Student: How does a binder grip a site where exposed strands mix greasy and aromatic side chains with charged ones?

Tutor: It must cover nonpolar surface without stranding polar groups away from water. Here the target is small ribosomal subunit protein bS6 from a Halanaerobiaceae bacterium, and the binder is a nanobody. All structures are computed rather than measured, as is every verdict on whether binding rises, falls or holds.

Student: The target sequence is: MTRLYETAFVLRPDLEEEARDALLERIKGIITDNQGEIVEVDVWGNKKLAYEINKYDTGFYVIMTFKGGTALVKELERNFRILDGVLRSLVINKEG

The starting nanobody is: QVQLVESGGGLVQPGGSLRLSCAASRSFRRVLYAGWYRQAPGKERESVASHDLFGTTNYADSVKGRFTISRDNAKNTVYLQMNSLKPEDTAVYYCTTQYMSEDGPSWGQGTQVTVSS

Numbering runs sequentially along each chain. Binder L32 lies against target W44, K47 and Y61, while binder D52 hydrogen-bonds to target Y51 and forms a salt bridge with R88. What do L32I and D52R do?

Tutor: The modelled interface deteriorates, with no reliable placement for the binder. Arginine may repel target R88, though isoleucine could also contribute. The start remains the parent sequence, which changes only when a trial improves on it.

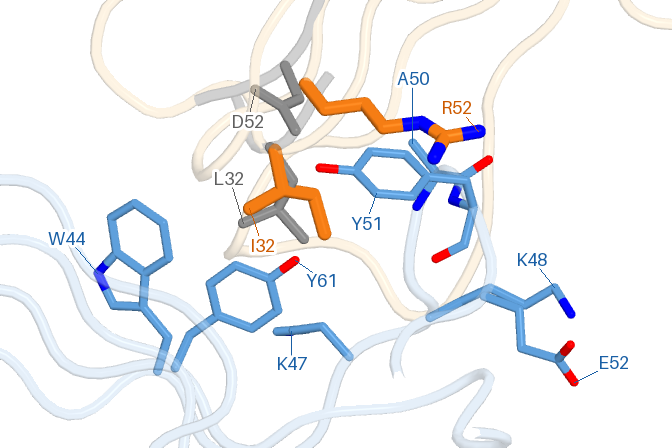
L32I and D52R overlaid on the parent pose near target W44, Y51 and Y61, with old side chains gray, new ones orange and target residues blue. Here and below, any dashes link polar atoms that lie close in one sampled model; the text goes by what most predictions agree on, which may be fewer bonds.

Student: What about L32A, N58R and M100L? N58 touches target Y51, and M100, in CDR3, meets target W44 and hydrogen-bonds through the backbone to K47.

Tutor: The modelled interface improves greatly, giving a new parent sequence. A32 keeps only target Y61, R58 stays against Y51, and L100 adds Y61 to methionine's contacts. Binder R30 gains target I63 and binder Q98 gains K47, while binder L53 loses W44. Alanine may make room for leucine, but no substitution is isolated.

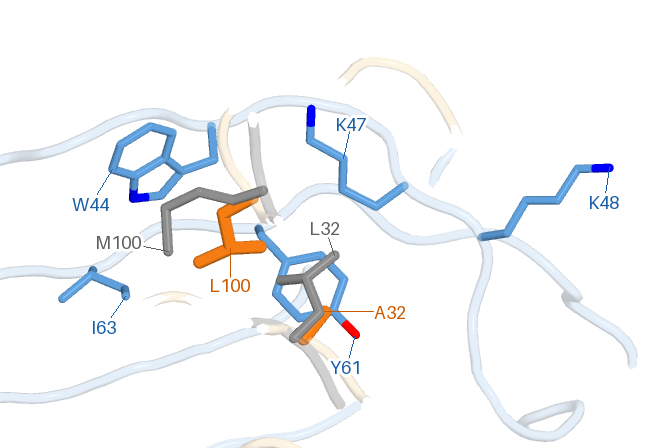
M100L and L32A beside target W44, K47 and Y61.

Student: And Y33F, Y59S and Y99A? Y33 rests on target L49 and A50, Y59 has no lasting contact, and Y99 grazes target K47.

Tutor: The modelled interface is essentially unchanged, so the parent sequence stays. F33 adds target K48, while S59 and A99 make no stable contact. The hydroxyl at 33 seems dispensable.

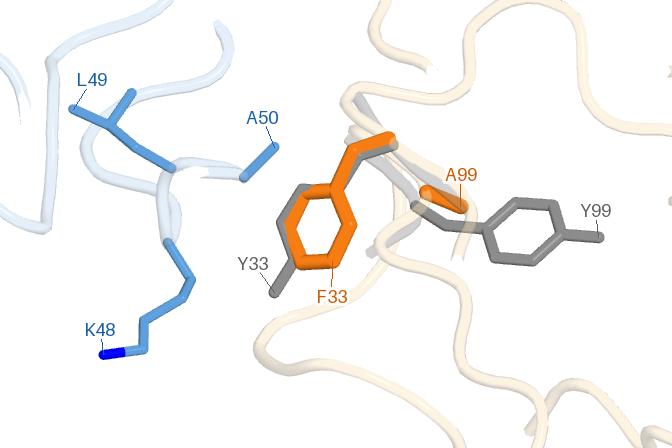
Y33F and Y99A with target K48, L49 and A50.

Student: L100 sits against target W44 and Y61, bonded through the backbone to K47. What does L100H do?

Tutor: It makes the modelled interface deteriorate. Histidine keeps W44 and the bond but loses Y61. Binder R30 shifts from target I63 to W44, and binder L53 gains A8 and W44. A polar ring probably fills this aromatic patch less well than leucine.

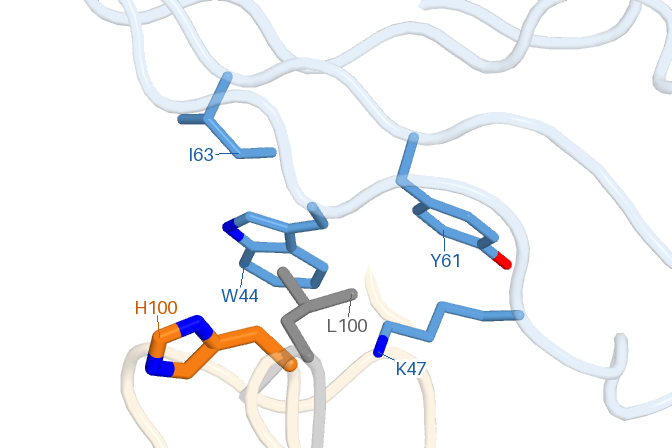
L100H among target W44, K47, Y61 and I63.

Student: D52 pairs with target R88, and F54, also in CDR2, nestles among target A8, F9, V10, Y61, R88, S89 and L90. How do D52S and F54Y fare?

Tutor: The modelled interface deteriorates sharply, leaving no trustworthy pose. Serine gives up the charge, and tyrosine may push a hydroxyl into greasy surroundings. Either could be responsible.

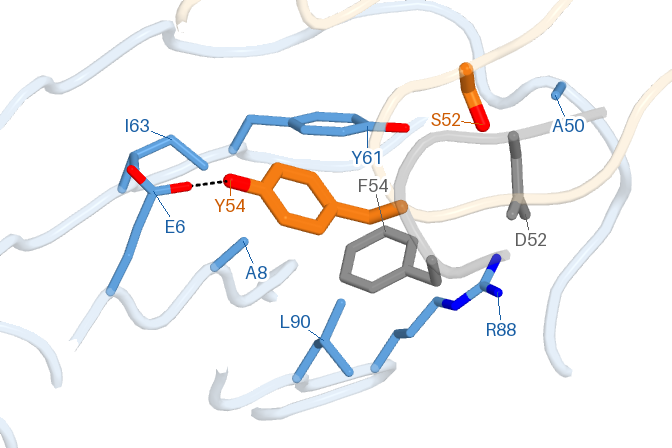
F54Y and D52S near target A8, Y61, R88 and L90.

Student: Binder S50 only brushes target A50 and Y51. What about S50D?

Tutor: The modelled interface holds level, and serine stays. Aspartate leans on target A50 but finds no charged partner, which may explain the lack of gain.

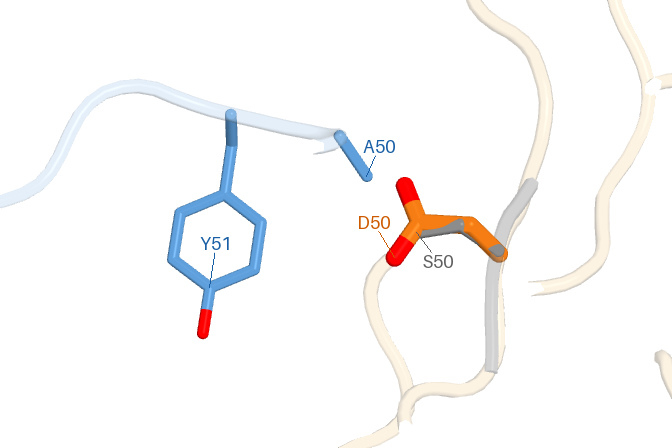
S50D beside target A50 and Y51.

Student: What does Y33H do in CDR1, where tyrosine covers target L49 and A50?

Tutor: The modelled interface improves, and H33 joins the parent sequence. It keeps those contacts and hydrogen-bonds to the target backbone at K48 and A50, while binder L53 gains target A8. Its ring nitrogens apparently reach backbone groups that tyrosine and phenylalanine leave unpaired.

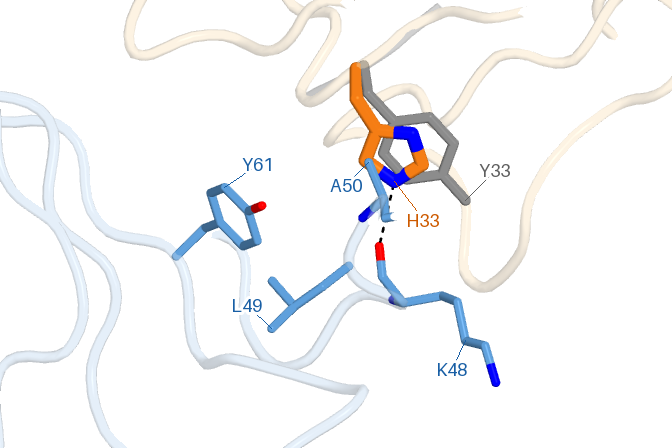
Y33H with target K48, L49 and A50.

Student: And D52G, S101D and P105S? D52 bonds to target Y51 and R88, S101 skims target W44 and K47, and P105 skims K48.

Tutor: A steep deterioration of the modelled interface follows, with no dependable pose. Losing aspartate's bonds is a plausible cause, though the CDR3 substitutions may matter too.

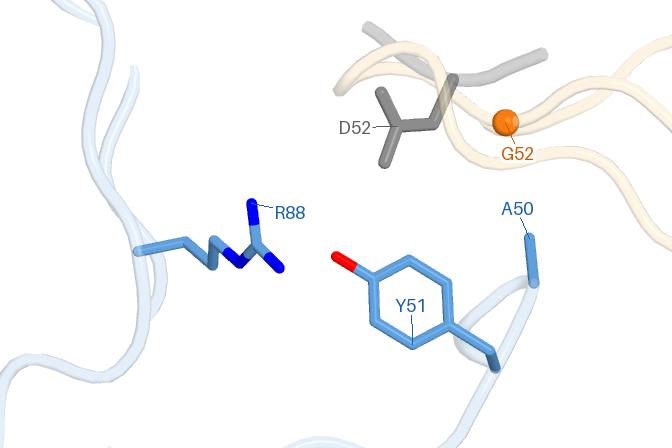
D52G near target A50, Y51 and R88.

Student: R30 now touches target W44, H33 holds the target backbone, and L100 meets target W44, K47, Y61 and I63. What about R30G, H33T and L100I?

Tutor: The modelled interface deteriorates badly, and the binder's position becomes uncertain. Glycine and threonine shorten the reach and isoleucine branches earlier, so several contacts may suffer at once.

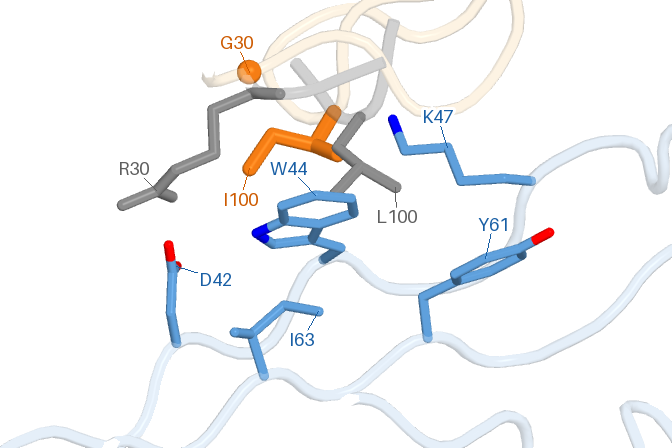
L100I and R30G near target W44, Y61 and I63.

Student: How do L53R and L100P fare? L53 contacts target A8 and Y61, and L100 covers the patch around target W44.

Tutor: The modelled interface deteriorates greatly. R53 forms a salt bridge with target E6 and meets W44 and I63, abandoning A8 and Y61. P100 loses Y61 and I63. Binder H33 loses its bond to target A50 and binder F54 loses L90, although binder P105 gains K48. The new salt bridge apparently cannot repay the lost packing.

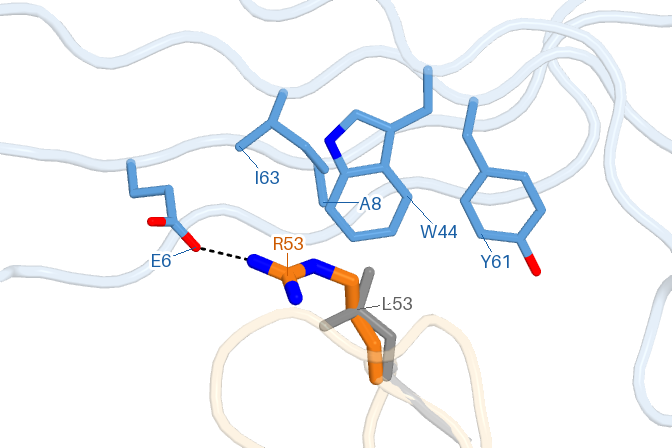
L53R among target E6, A8, W44, Y61 and I63.

Student: A32 and L100 both touch target Y61, and D52 holds target Y51 and R88. What of A32F, D52Y and L100Y?

Tutor: Here the modelled interface deteriorates severely, with no credible pose. The added rings may crowd the site, and the salt bridge is sacrificed as well.

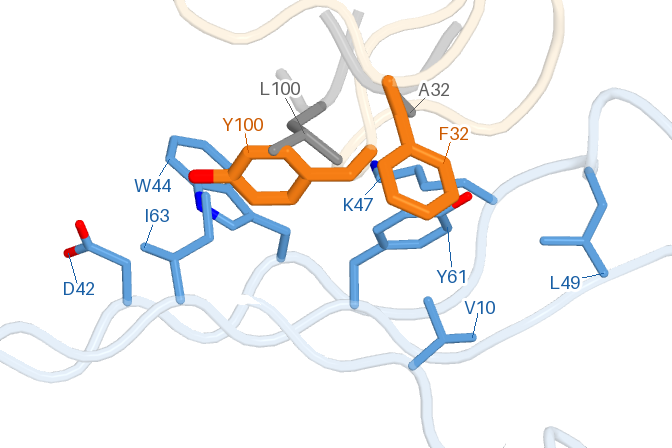
L100Y and A32F overlaid on the parent pose near target W44, K47 and Y61.

Student: And F54N alone, replacing the ring set among target A8, V10, Y61 and L90?

Tutor: The modelled interface deteriorates drastically, and no convincing pose remains. A small polar amide presumably cannot replace phenylalanine's broad nonpolar contact, which marks F54 as a likely anchor.

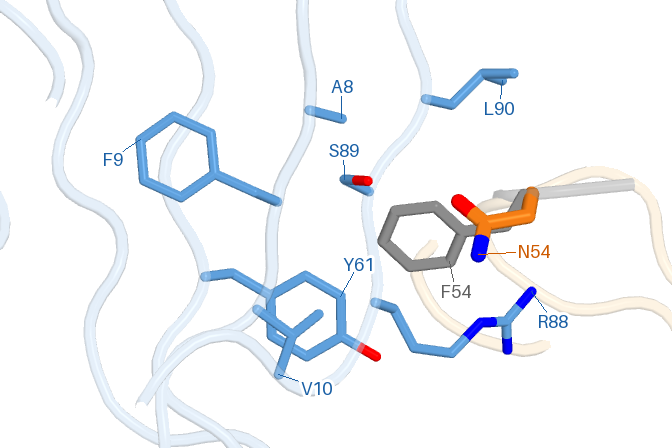
F54N overlaid on the parent pose among target A8, V10, Y61 and L90.

Student: R30 lies along target W44. What does R30S do?

Tutor: The modelled interface deteriorates. Serine makes no persistent contact, and binder L53 loses target A8. Arginine's length seems useful here.

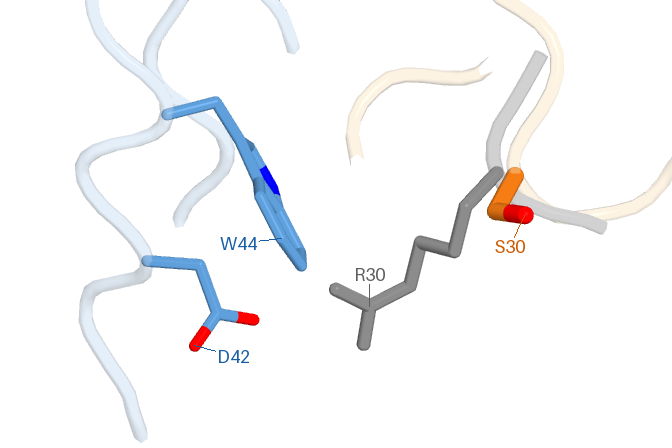
R30S near target D42 and W44.

Student: Binder A34 has no regular target contact, and binder S50 lightly touches target A50 and Y51. What about A34M and S50A?

Tutor: With this pair the modelled interface improves, and both enter the parent sequence. M34 stays clear of the target, and the new alanine merely grazes target A50. Contacts don't explain the gain; better packing within the nanobody is one guess.

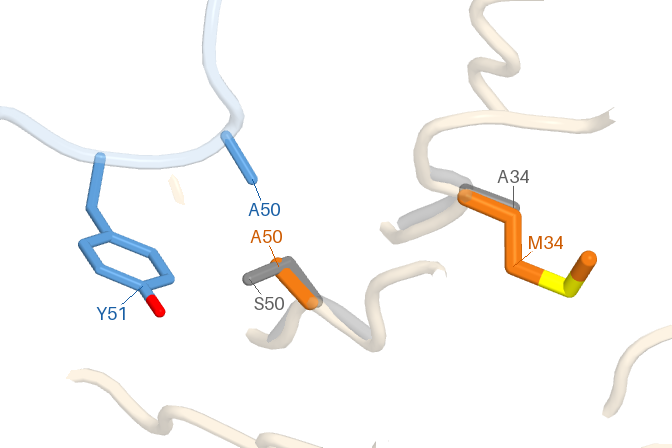
S50A and A34M near target A50 and Y51.

Student: R30 now forms a salt bridge with target E6 and touches I63, while R58 rests on target Y51. How do R30G and R58G fare?

Tutor: The modelled interface deteriorates markedly. Neither glycine maintains contact. Losing both long side chains probably matters, and glycine may loosen the backbone too.

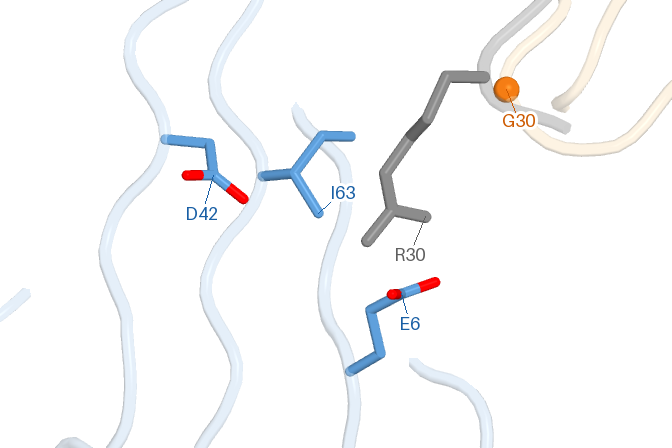
R30G near target E6, D42 and I63.

Student: And L53I with Y99I? L53 meets target A8 and Y61, and Y99 skims target K47.

Tutor: There is a large deterioration in the modelled interface. I53 only brushes target A8, Y61, I63 and L90, and I99 loses touch, though binder S101 gains target W44. Leucine's shape may matter at 53, but Y99I could share the blame.

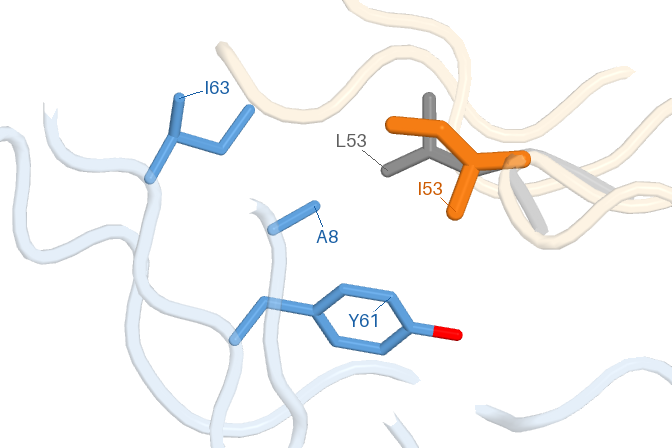
L53I beside target A8, Y61 and I63.

Student: What about Y99L and E102Q? Y99 grazes target K47, and E102 has a backbone hydrogen bond to it.

Tutor: The modelled interface deteriorates, yet both contacts persist, so they offer no explanation. Losing negative charge near a lysine is one possibility.

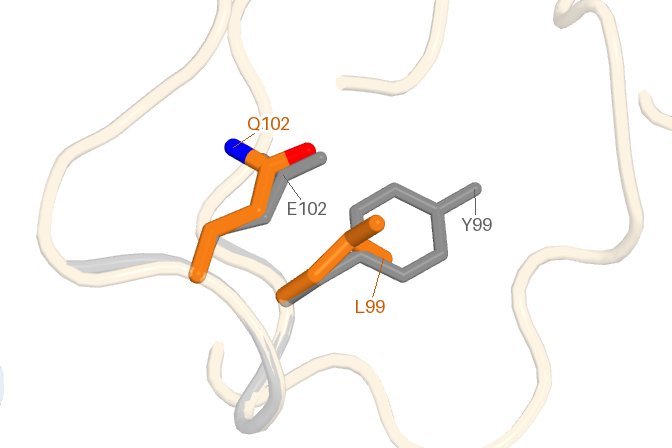
E102Q and Y99L, with no target residue close enough to draw.

Student: S101 lightly touches target W44, and D103 does the same with target K47. What do S101G and D103F do?

Tutor: The modelled interface deteriorates heavily, and the binder has no reliable pose. Such faint contacts hardly account for that; CDR3 may change shape.

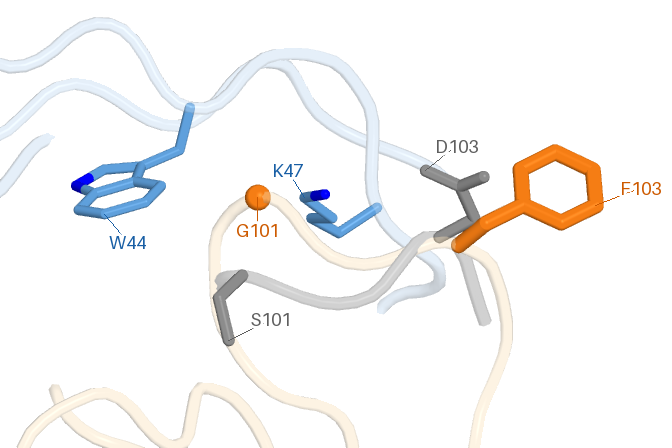
S101G and D103F overlaid on the parent pose near target W44 and K47.

Student: Which design is best overall?

Tutor: The one carrying L32A, Y33H, A34M, S50A, N58R and M100L. Its modelled interface is confidently placed and much improved over the start. Its sequence is: QVQLVESGGGLVQPGGSLRLSCAASRSFRRVAHMGWYRQAPGKERESVAAHDLFGTTRYADSVKGRFTISRDNAKNTVYLQMNSLKPEDTAVYYCTTQYLSEDGPSWGQGTQVTVSS

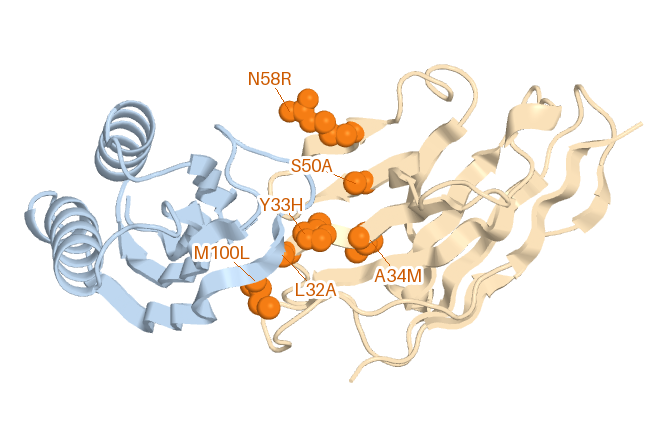
The final complex, with the target pale blue, the binder pale orange and side chains differing from the start as orange spheres.

Student: What does this target want from a binder?

Tutor: The predictions favor a nonpolar center: binder F54 among target A8, V10, Y61 and L90, binder L53 against A8 and Y61, and binder L100 on W44, Y61 and I63, with a small A32 nearby.

Around it they favor matched polar groups. Binder H33 bonds to the target K48 backbone, binder D52 and T56 engage Y51 and R88, and binder R30 reaches E6. Binder R58 rests on target Y51, while CDR3 makes backbone bonds to K47.

They disfavor asparagine at 54, histidine at 100 and a short side chain at 30. Replacing D52, altering leucine's shape at 53 and removing CDR3's acidic residues also look risky, although that evidence comes only from combined substitutions.